Designing a minibinder against a Bacillaceae DUF2513 protein

How can a small helical binder cover greasy side chains while also satisfying the polar groups beside them? That is the problem posed by this site on a DUF2513 domain-containing protein from Bacillaceae, where alanine, valine, leucine and isoleucine lie among serines, an asparagine and charged residues. All structures and binding outcomes here are computed predictions, and none comes from an experiment.

The target sequence is: MKLNYDCVRSILLELEENLTLNDGVTLYQLKDFETFKEYGYETSVYALTKLIEADFLNGSVSRADNKIDYIGVGSITWDGHQFLDNIRDNAVWSKTKDAVKSLSSVSLSILSNVGESITKKLIGLE

The 64-residue starting binder is: QEELNEDEAFDLIYNLAFFGLSAEEIAELMKQYASPEVLRRVLREFAEHFPDWPGYEELLRRLQ

Backbone model:
Amino acid sequence: MKLNYDCVRSILLELEENLTLNDGVTLYQLKDFETFKEYGYETSVYALTKLIEADFLNGSVSRADNKIDYIGVGSITWDGHQFLDNIRDNAVWSKTKDAVKSLSSVSLSILSNVGESITKKLIGLE
Amino acid sequence: QEELNEDEAFDLIYNLAFFGLSAEEIAELMKQYASPEVLRRVLREFAEHFPDWPGYEELLRRLQ
């Protein structure tokens, strides 16, 4: 299953708006997210699992019998915030996707490092 | 850690160079995703297609 990069960005933006200091979100609440409506359940859950695996989200996933039984997301990590801050800018995001578009599979590590490099170049902080 | 094949490494180097990243910036990123041996082969091909790109030798040096 391929990672949908636009879904990753969308879910991060929506989590930023919905997470609070004291309250996370569960799969029950996530199903009502605009991201889940736009990209569908499987694509959105896959993006969430990868974001948790990459340590961009603090959260957990449990499975029972070949199905995801629970997802809880408590917060966006420091690395997750840095990634999101770079890619929220439409110019950075467009160039990041263009830079990696011919790659068959791209980890969030590549997306994050490419996005950071493009951000630094565009604002001249090299 | 993900490893890029030669075609993927070539394409990423090309796109980053096109966006104006320096040889130093490209080398630091590419070292994470391809071996020095793969990157040297890719850069030889890159120099054949883009002989006027000024970062070729600097990028090779940084991949040592």
């Amino acid at each position: 299953m391929k990672l949908n990069y636009d879904c990753v960005r969308s879910i991060l933006l929506e989590l930023e708006e919905n997470l609070t200091l004291n309250d996370g979100v569960t799969l029950y609440q996530l199903k009502d997210f605009e991201t889940f409506k736009e990209y569908g359940y499987e694509t959105s859950v896959y993006a969430l699992t990868k974001l948790i695996e990459a340590d961009f989200l603090n959260g957990s996933v449990s499975r029972a019998d070949n199905k995801i039984d629970y997802i809880g997301v408590g917060s966006i990590t420091w690395d997750g915030h840095q990634f999101l801050d770079n890619i929220r800018d439409n110019a950075v995001w467009s160039k990041t996707k263009d830079a990696v578009k011919s790659l068959s599979s791209v980890s969030l590590s590549i997306l994050s490092n490419v996005g950071e490099s493009i951000t630094k170049k565009l604002i001249g902080l090299e | 850690q993900e490893e890029l094949n030669e075609d993927e490494a070539f394409d990423l180097i090309y796109n980053l160079a096109f966006f104006g990243l320096s040889a130093e910036e490209i080398a630091e990123l590419m070292k994470q995703y391809a071996s020095p041996e793969v990157l040297r082969r890719v850069l030889r091909e890159f120099a054949e297609h883009f002989p006027d790109w000024p970062g070729y030798e600097e990028l090779l040096r940084r991949l040592q």

Each design mutates the parent sequence, meaning the best binder so far.

Q: In the starting binder, Leu12 rests against target Ala99, Leu21 against target Lys121, and Leu29 against target Asn113 and Val114. What happens on changing leucine 12 to glutamine, leucine 21 to glutamate and leucine 29 to phenylalanine?

A: Computed binding goes down sharply, and no reliable bound arrangement emerges. Making two greasy contacts polar and enlarging another probably spoils the fit, though the three effects cannot be separated.

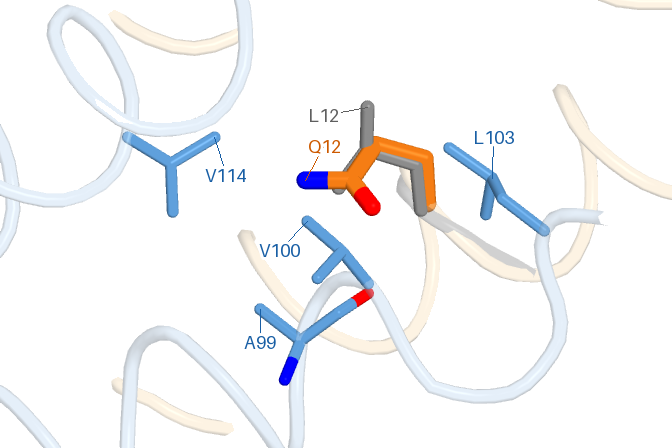
Leucine 12 to glutamine is overlaid on the parent's pose, with the old side chain gray, the new one orange, and target Ala99, Val100, Leu103 and Val114 blue. Dashes in these pictures mark polar contacts in a single prediction; some don't hold up in repeat predictions, and the text doesn't count them.

Q: Binder Leu4 and Glu8 both touch target Leu103, Glu8 also hydrogen-bonds to target Ser104, and binder Ser22 has no steady partner. What about leucine 4 to arginine, glutamate 8 to glutamine and serine 22 to aspartate?

A: Computed binding falls steeply, leaving the binder's placement uncertain. A charged arginine may suit the target's leucine poorly, but any of the mutations could contribute.

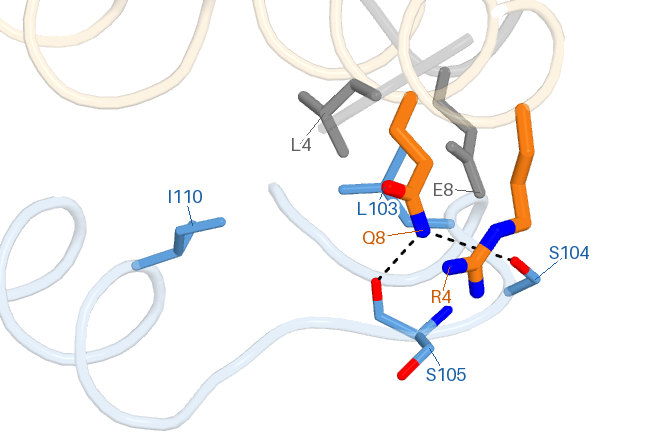
Glutamate 8 to glutamine and leucine 4 to arginine appear near target Leu103, Ser104 and Ile110.

Q: Binder Asp11 hydrogen-bonds to target Ser102, while Tyr33, on the binder's second helix, lies against target Ile110 and hydrogen-bonds to Ser109, Asn113 and the Ile110 backbone. How do aspartate 11 to glutamate and tyrosine 33 to glutamine fare?

A: Computed binding holds about level, and the parent sequence stays. Glu11 keeps the bond to target Ser102, while Gln33 only grazes target Ile110 and Asn113, suggesting that the tyrosine's bonds are dispensable.

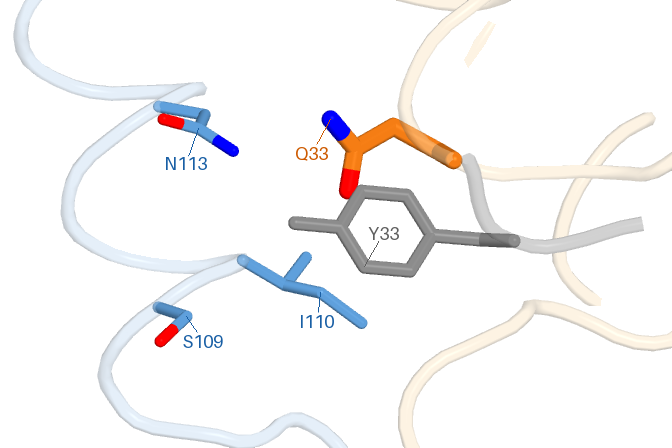
Tyrosine 33 to glutamine is shown with target Ser109, Ile110 and Asn113.

Q: Phe19, on the binder's first helix, touches target Lys95, Ala99 and Ile118, whereas binder Glu25 has no lasting contact. What follows from phenylalanine 19 to tyrosine, glutamate 25 to aspartate and, beside target Ile110, tyrosine 33 to isoleucine?

A: Computed binding barely moves. Tyr19 gains a hydrogen bond to target Asp98 but leaves Ile118, Ile33 touches target Ile110 and Asn113 without hydrogen bonds, and Asp25 stays unengaged. Gains and losses may cancel.

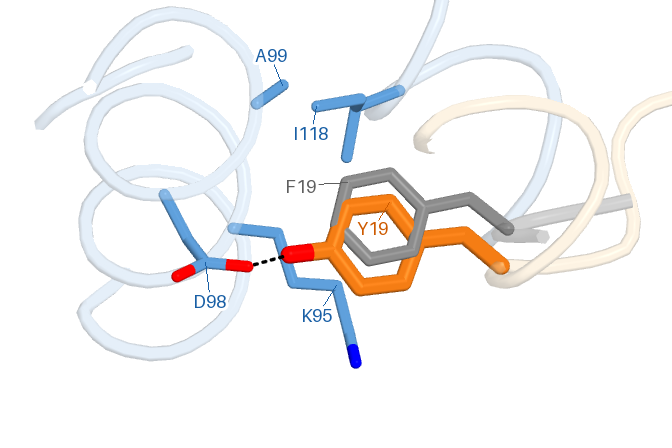
Phenylalanine 19 to tyrosine is shown with target Lys95, Asp98, Ala99 and Ile118.

Q: Binder Glu8 bonds to target Ser104, and the backbone of binder Gly20 to target Lys121. What do glutamate 8 to glutamine and glycine 20 to glutamate do?

A: They leave computed binding about the same. Gln8 now bonds to the backbone of target Leu103, and Glu20 keeps the backbone bond, which needs no particular side chain. This hints that the earlier loss involving Gln8 owes more to Arg4 or Asp22.

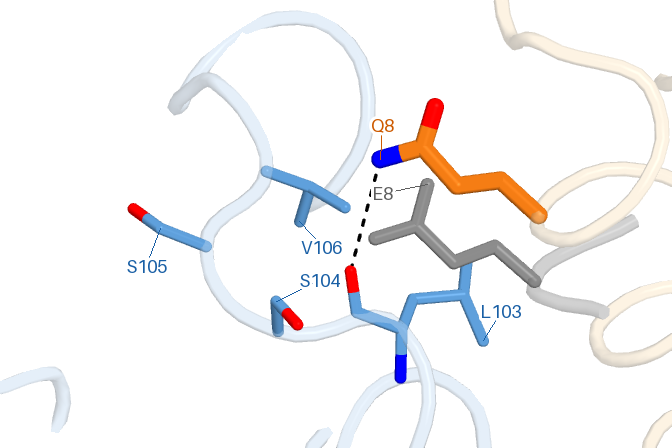
Glutamate 8 to glutamine appears beside target Leu103, Ser104, Ser105 and Val106.

Q: Binder Leu12 sits on the first helix against target Ala99. What does leucine 12 to phenylalanine do alone?

A: Computed binding goes down, with no dependable pose. Since both side chains are hydrophobic, the ring's size or shape is the likely difficulty.

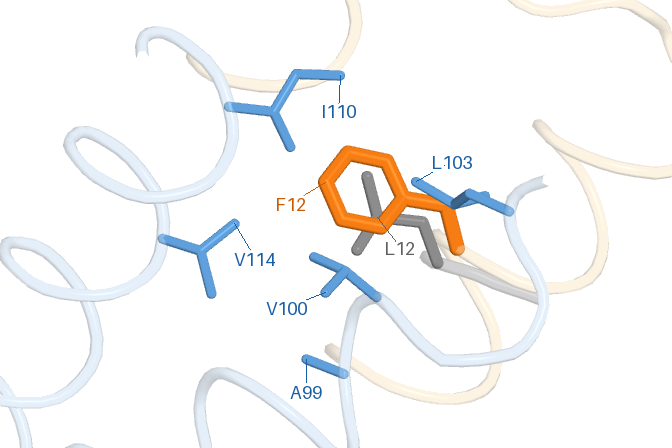
Leucine 12 to phenylalanine is shown among target Ala99, Val100, Leu103, Ile110 and Val114.

Q: Binder Glu8 meets target Leu103 and Ser104, while binder Leu12 and Asn15 touch target Ala99, the asparagine bonding to its backbone. What comes of glutamate 8 to leucine, leucine 12 to arginine and asparagine 15 to glutamine?

A: Computed binding drops a long way, and the complex cannot be placed with confidence. Burying arginine among nonpolar groups is a plausible cost, as is disturbing the hydrogen bonds on either side.

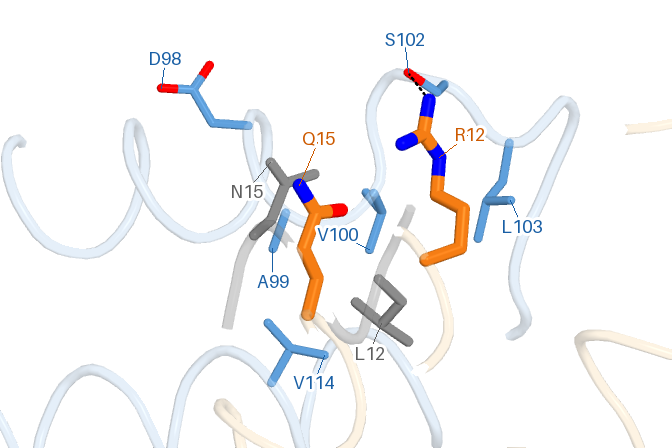
Asparagine 15 to glutamine and leucine 12 to arginine appear with target Asp98, Ala99, Leu103 and Val114.

Q: Binder Glu2 touches target Val106 and Ile110 and bonds to Ser107, while binder Tyr33 engages target Ser109, Ile110 and Asn113. How about glutamate 2 to asparagine with tyrosine 33 to asparagine?

A: Computed binding is essentially unchanged, so the starting binder remains the parent sequence. Asn2 only brushes the target, while Asn33 still touches target Ile110 and bonds to Asn113. A new salt bridge from binder Glu25 to target Lys121 may offset the lost contacts.

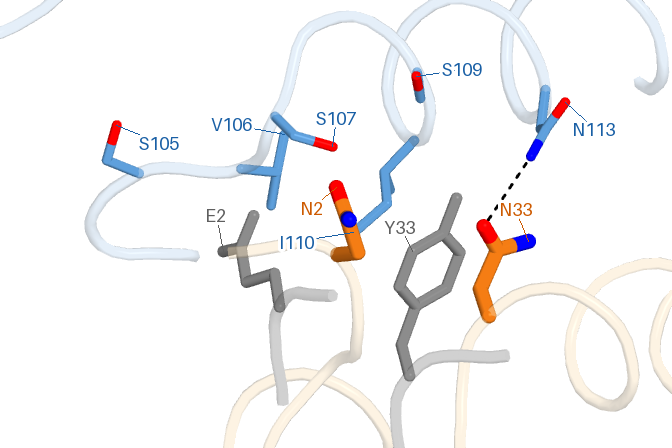
Tyrosine 33 to asparagine and glutamate 2 to asparagine appear with target Val106, Ser107, Ile110 and Asn113.

Q: On the binder's second helix, Glu24 and Glu25 lack steady partners, and Tyr33 lies against target Ile110. What results from glutamate 24 to arginine, glutamate 25 to asparagine and tyrosine 33 to histidine?

A: Computed binding goes up sharply, and this design becomes the parent sequence. Asn25 hydrogen-bonds to target Ser117 and Glu126, and binder Ser22 also bonds to Glu126. His33 touches target Ile110 and bonds to Asn113, while Arg24 makes no steady contact. The new polar network, with less negative charge near the target's glutamate, may explain the gain, but no mutation is tested alone.

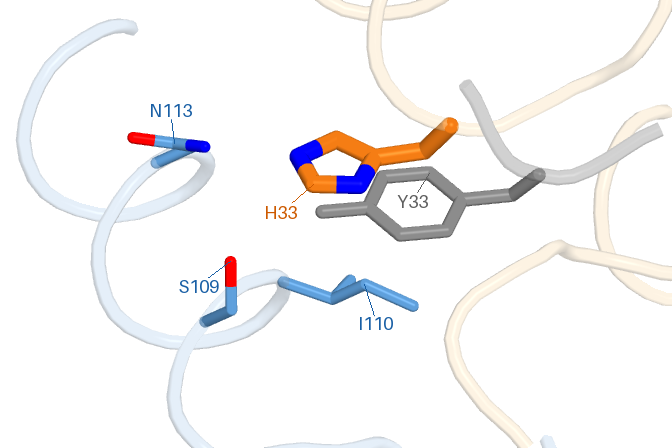
Tyrosine 33 to histidine is shown with target Ser109, Ile110 and Asn113.

Q: Binder Gln1 has no stable contact, and binder Gln32 hydrogen-bonds to target Asn113. What is the effect of glutamine 1 to glutamate and glutamine 32 to glycine?

A: Computed binding goes down. Neither new residue holds the target, and binder His33 no longer nestles against target Asn113. Glycine removes a hydrogen bond and may loosen the helix, although Glu1 could also matter.

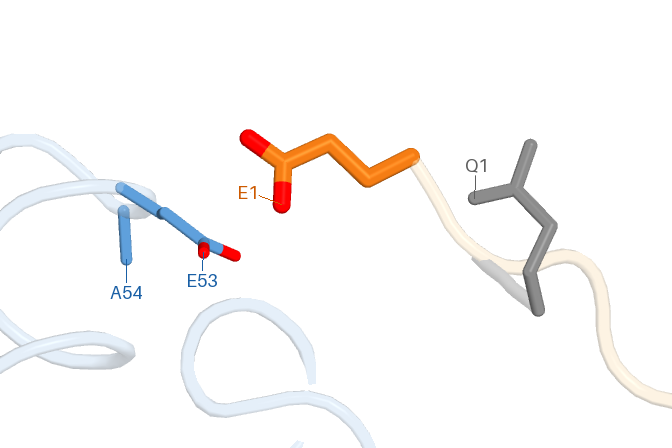
Glutamine 1 to glutamate is shown near target Glu53 and Ala54, with the parent overlaid on the new pose.

Q: Binder Phe19 now touches target Lys95, Asp98, Ala99 and Ile118, and binder Ser22 bonds to target Glu126. What about phenylalanine 19 to isoleucine and serine 22 to lysine?

A: Computed binding falls far, and no trustworthy pose remains. Lysine might seem a natural partner for glutamate, but it may be too long to replace serine's bonds. The branched isoleucine could also fit poorly.

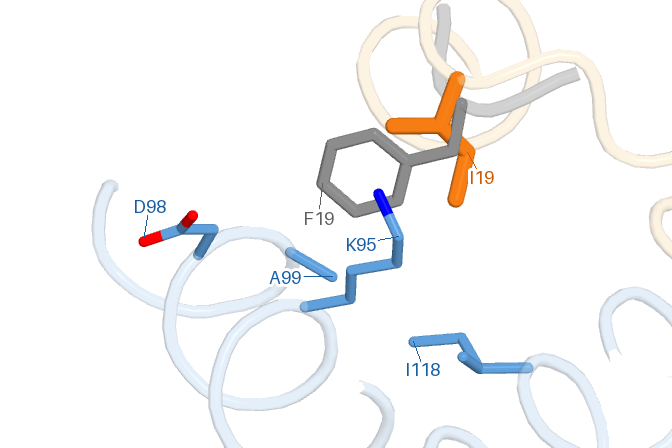
Phenylalanine 19 to isoleucine is overlaid on the parent's pose beside target Lys95, Asp98, Ala99 and Ile118.

Q: With binder Asp11 bonded to target Ser102, and Phe19 against that same patch around target Lys95, what do aspartate 11 to isoleucine and phenylalanine 19 to glutamine bring?

A: Computed binding goes up, and both mutations carry forward. Ile11 leans on target Leu103, while Gln19 lies against target Lys95 and bonds to its backbone. Either the added hydrophobic contact or the new hydrogen bond could be responsible.

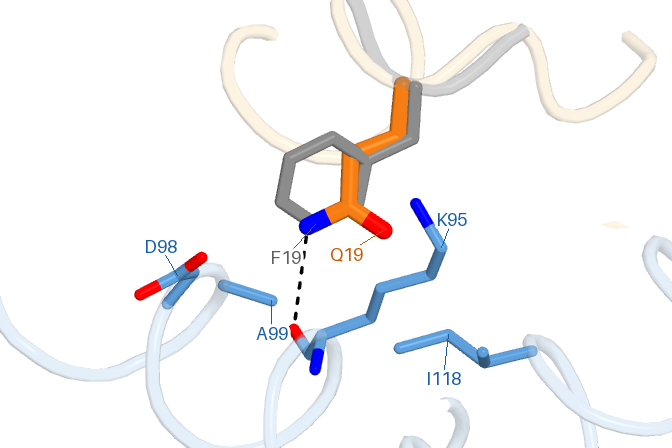
Phenylalanine 19 to glutamine appears with target Lys95, Asp98, Ala99 and Ile118.

Q: Ala47, on the binder's third helix, has no steady contact with the target. What happens with alanine 47 to proline?

A: Computed binding rises, and Pro47 joins the parent sequence. It has no steady target partner either, so the contacts do not explain the gain.

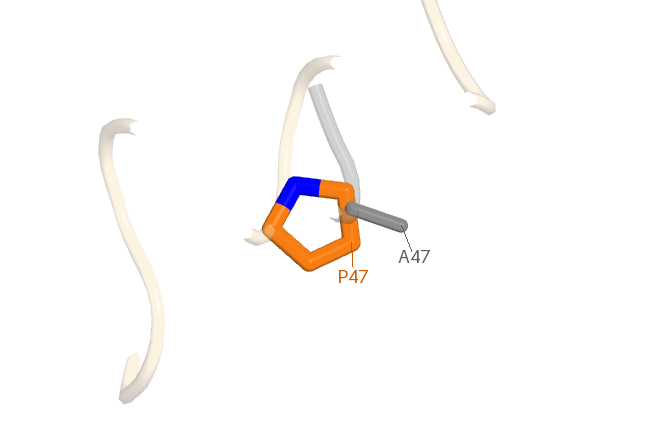
Alanine 47 to proline is shown with no target residue near enough to draw.

Q: Binder Leu29 presses against target Asn113 and Val114 from the second helix. How does leucine 29 to phenylalanine fare by itself?

A: Computed binding goes down steeply. Phe29 reaches the same residues, but binder Leu16 loses its contact with target Ile118. The larger ring may prop the neighboring surfaces apart.

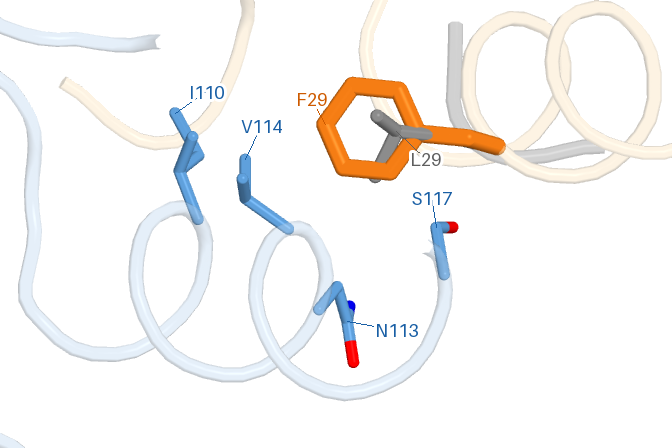
Leucine 29 to phenylalanine is shown with target Ile110, Asn113, Val114 and Ser117.

Q: Binder Asn15 touches target Ala99 and bonds to its backbone. What does asparagine 15 to phenylalanine do?

A: Computed binding stays about where it is, and the parent sequence keeps Asn15. Phe15 gives up the bond but covers target Asp98 and Ala99, and nearby contacts shift. The extra packing may compensate.

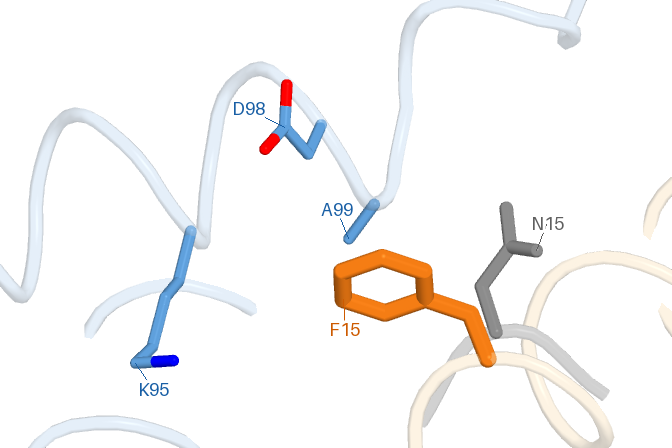
Asparagine 15 to phenylalanine appears beside target Lys95, Asp98 and Ala99.

Q: In the binder, Glu2 now skims target Ile110, Leu12 touches target Ala99 and Val114, and Leu21 meets target Ser117, Ile118 and Lys121. What follows from glutamate 2 to aspartate, leucine 12 to phenylalanine and leucine 21 to tyrosine?

A: Computed binding drops sharply, with no convincing bound structure. Phe12 is already unfavorable alone in the starting binder, and another ring at position 21 may add crowding.

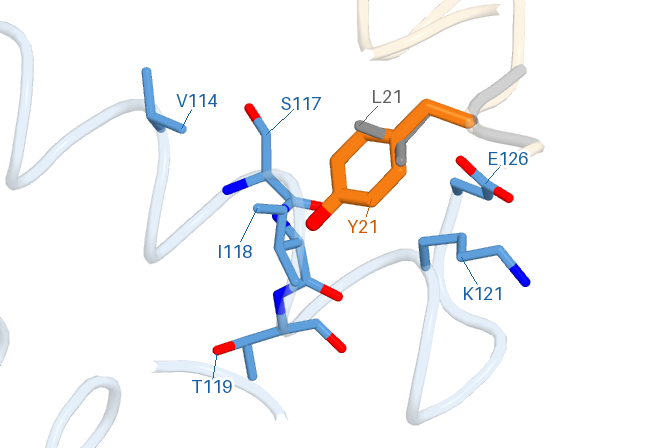
Leucine 21 to tyrosine is overlaid on the parent's pose near target Ser117, Ile118, Lys121 and Glu126.

The best design overall carries Ile11, Gln19, Arg24, Asn25, His33 and Pro47. Its computed binding is far above the starting binder's, and its interface is predicted with confidence.

Its sequence is: QEELNEDEAFILIYNLAFQGLSARNIAELMKQHASPEVLRRVLREFPEHFPDWPGYEELLRRLQ

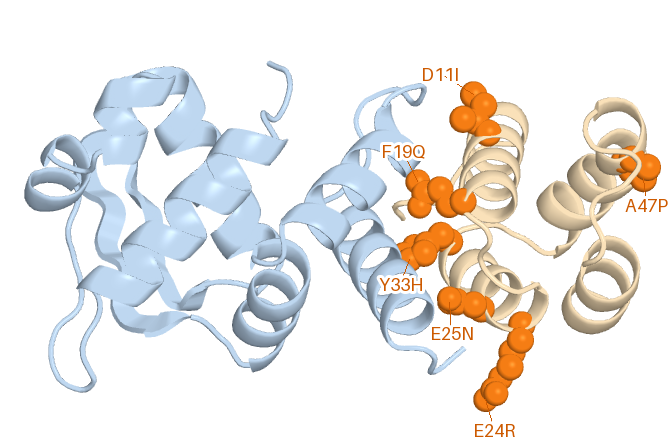
The final complex shows the target in pale blue and the binder in pale orange, with side chains that differ from the start as orange spheres.

The predictions favor a binder with leucines at the center of its interface: Leu12, Leu16, Leu21 and Leu29 together cover target Ala99, Val114 and Ile118. Phenylalanine alone lowers computed binding at either 12 or 29, while the evidence at 21 comes only from combined mutations and position 16 is untested. Binder Leu4 and Ile11 extend this nonpolar surface to target Ile110 and Leu103.

Around that center, the favored design uses mostly neutral hydrogen-bonding side chains: Ser22 and Asn25 for target Glu126, Asn25 also for target Ser117, Gln32 and His33 for target Asn113, and Gln19 for the backbone of target Lys95. Binder positions 15 and 33 appear tolerant, and Pro47 helps for reasons unknown. The predictions argue against aromatic bulk in place of the central leucines and, less certainly, against making those leucines polar or charged, putting a charge at 4 or 22, or removing the side chain at 32.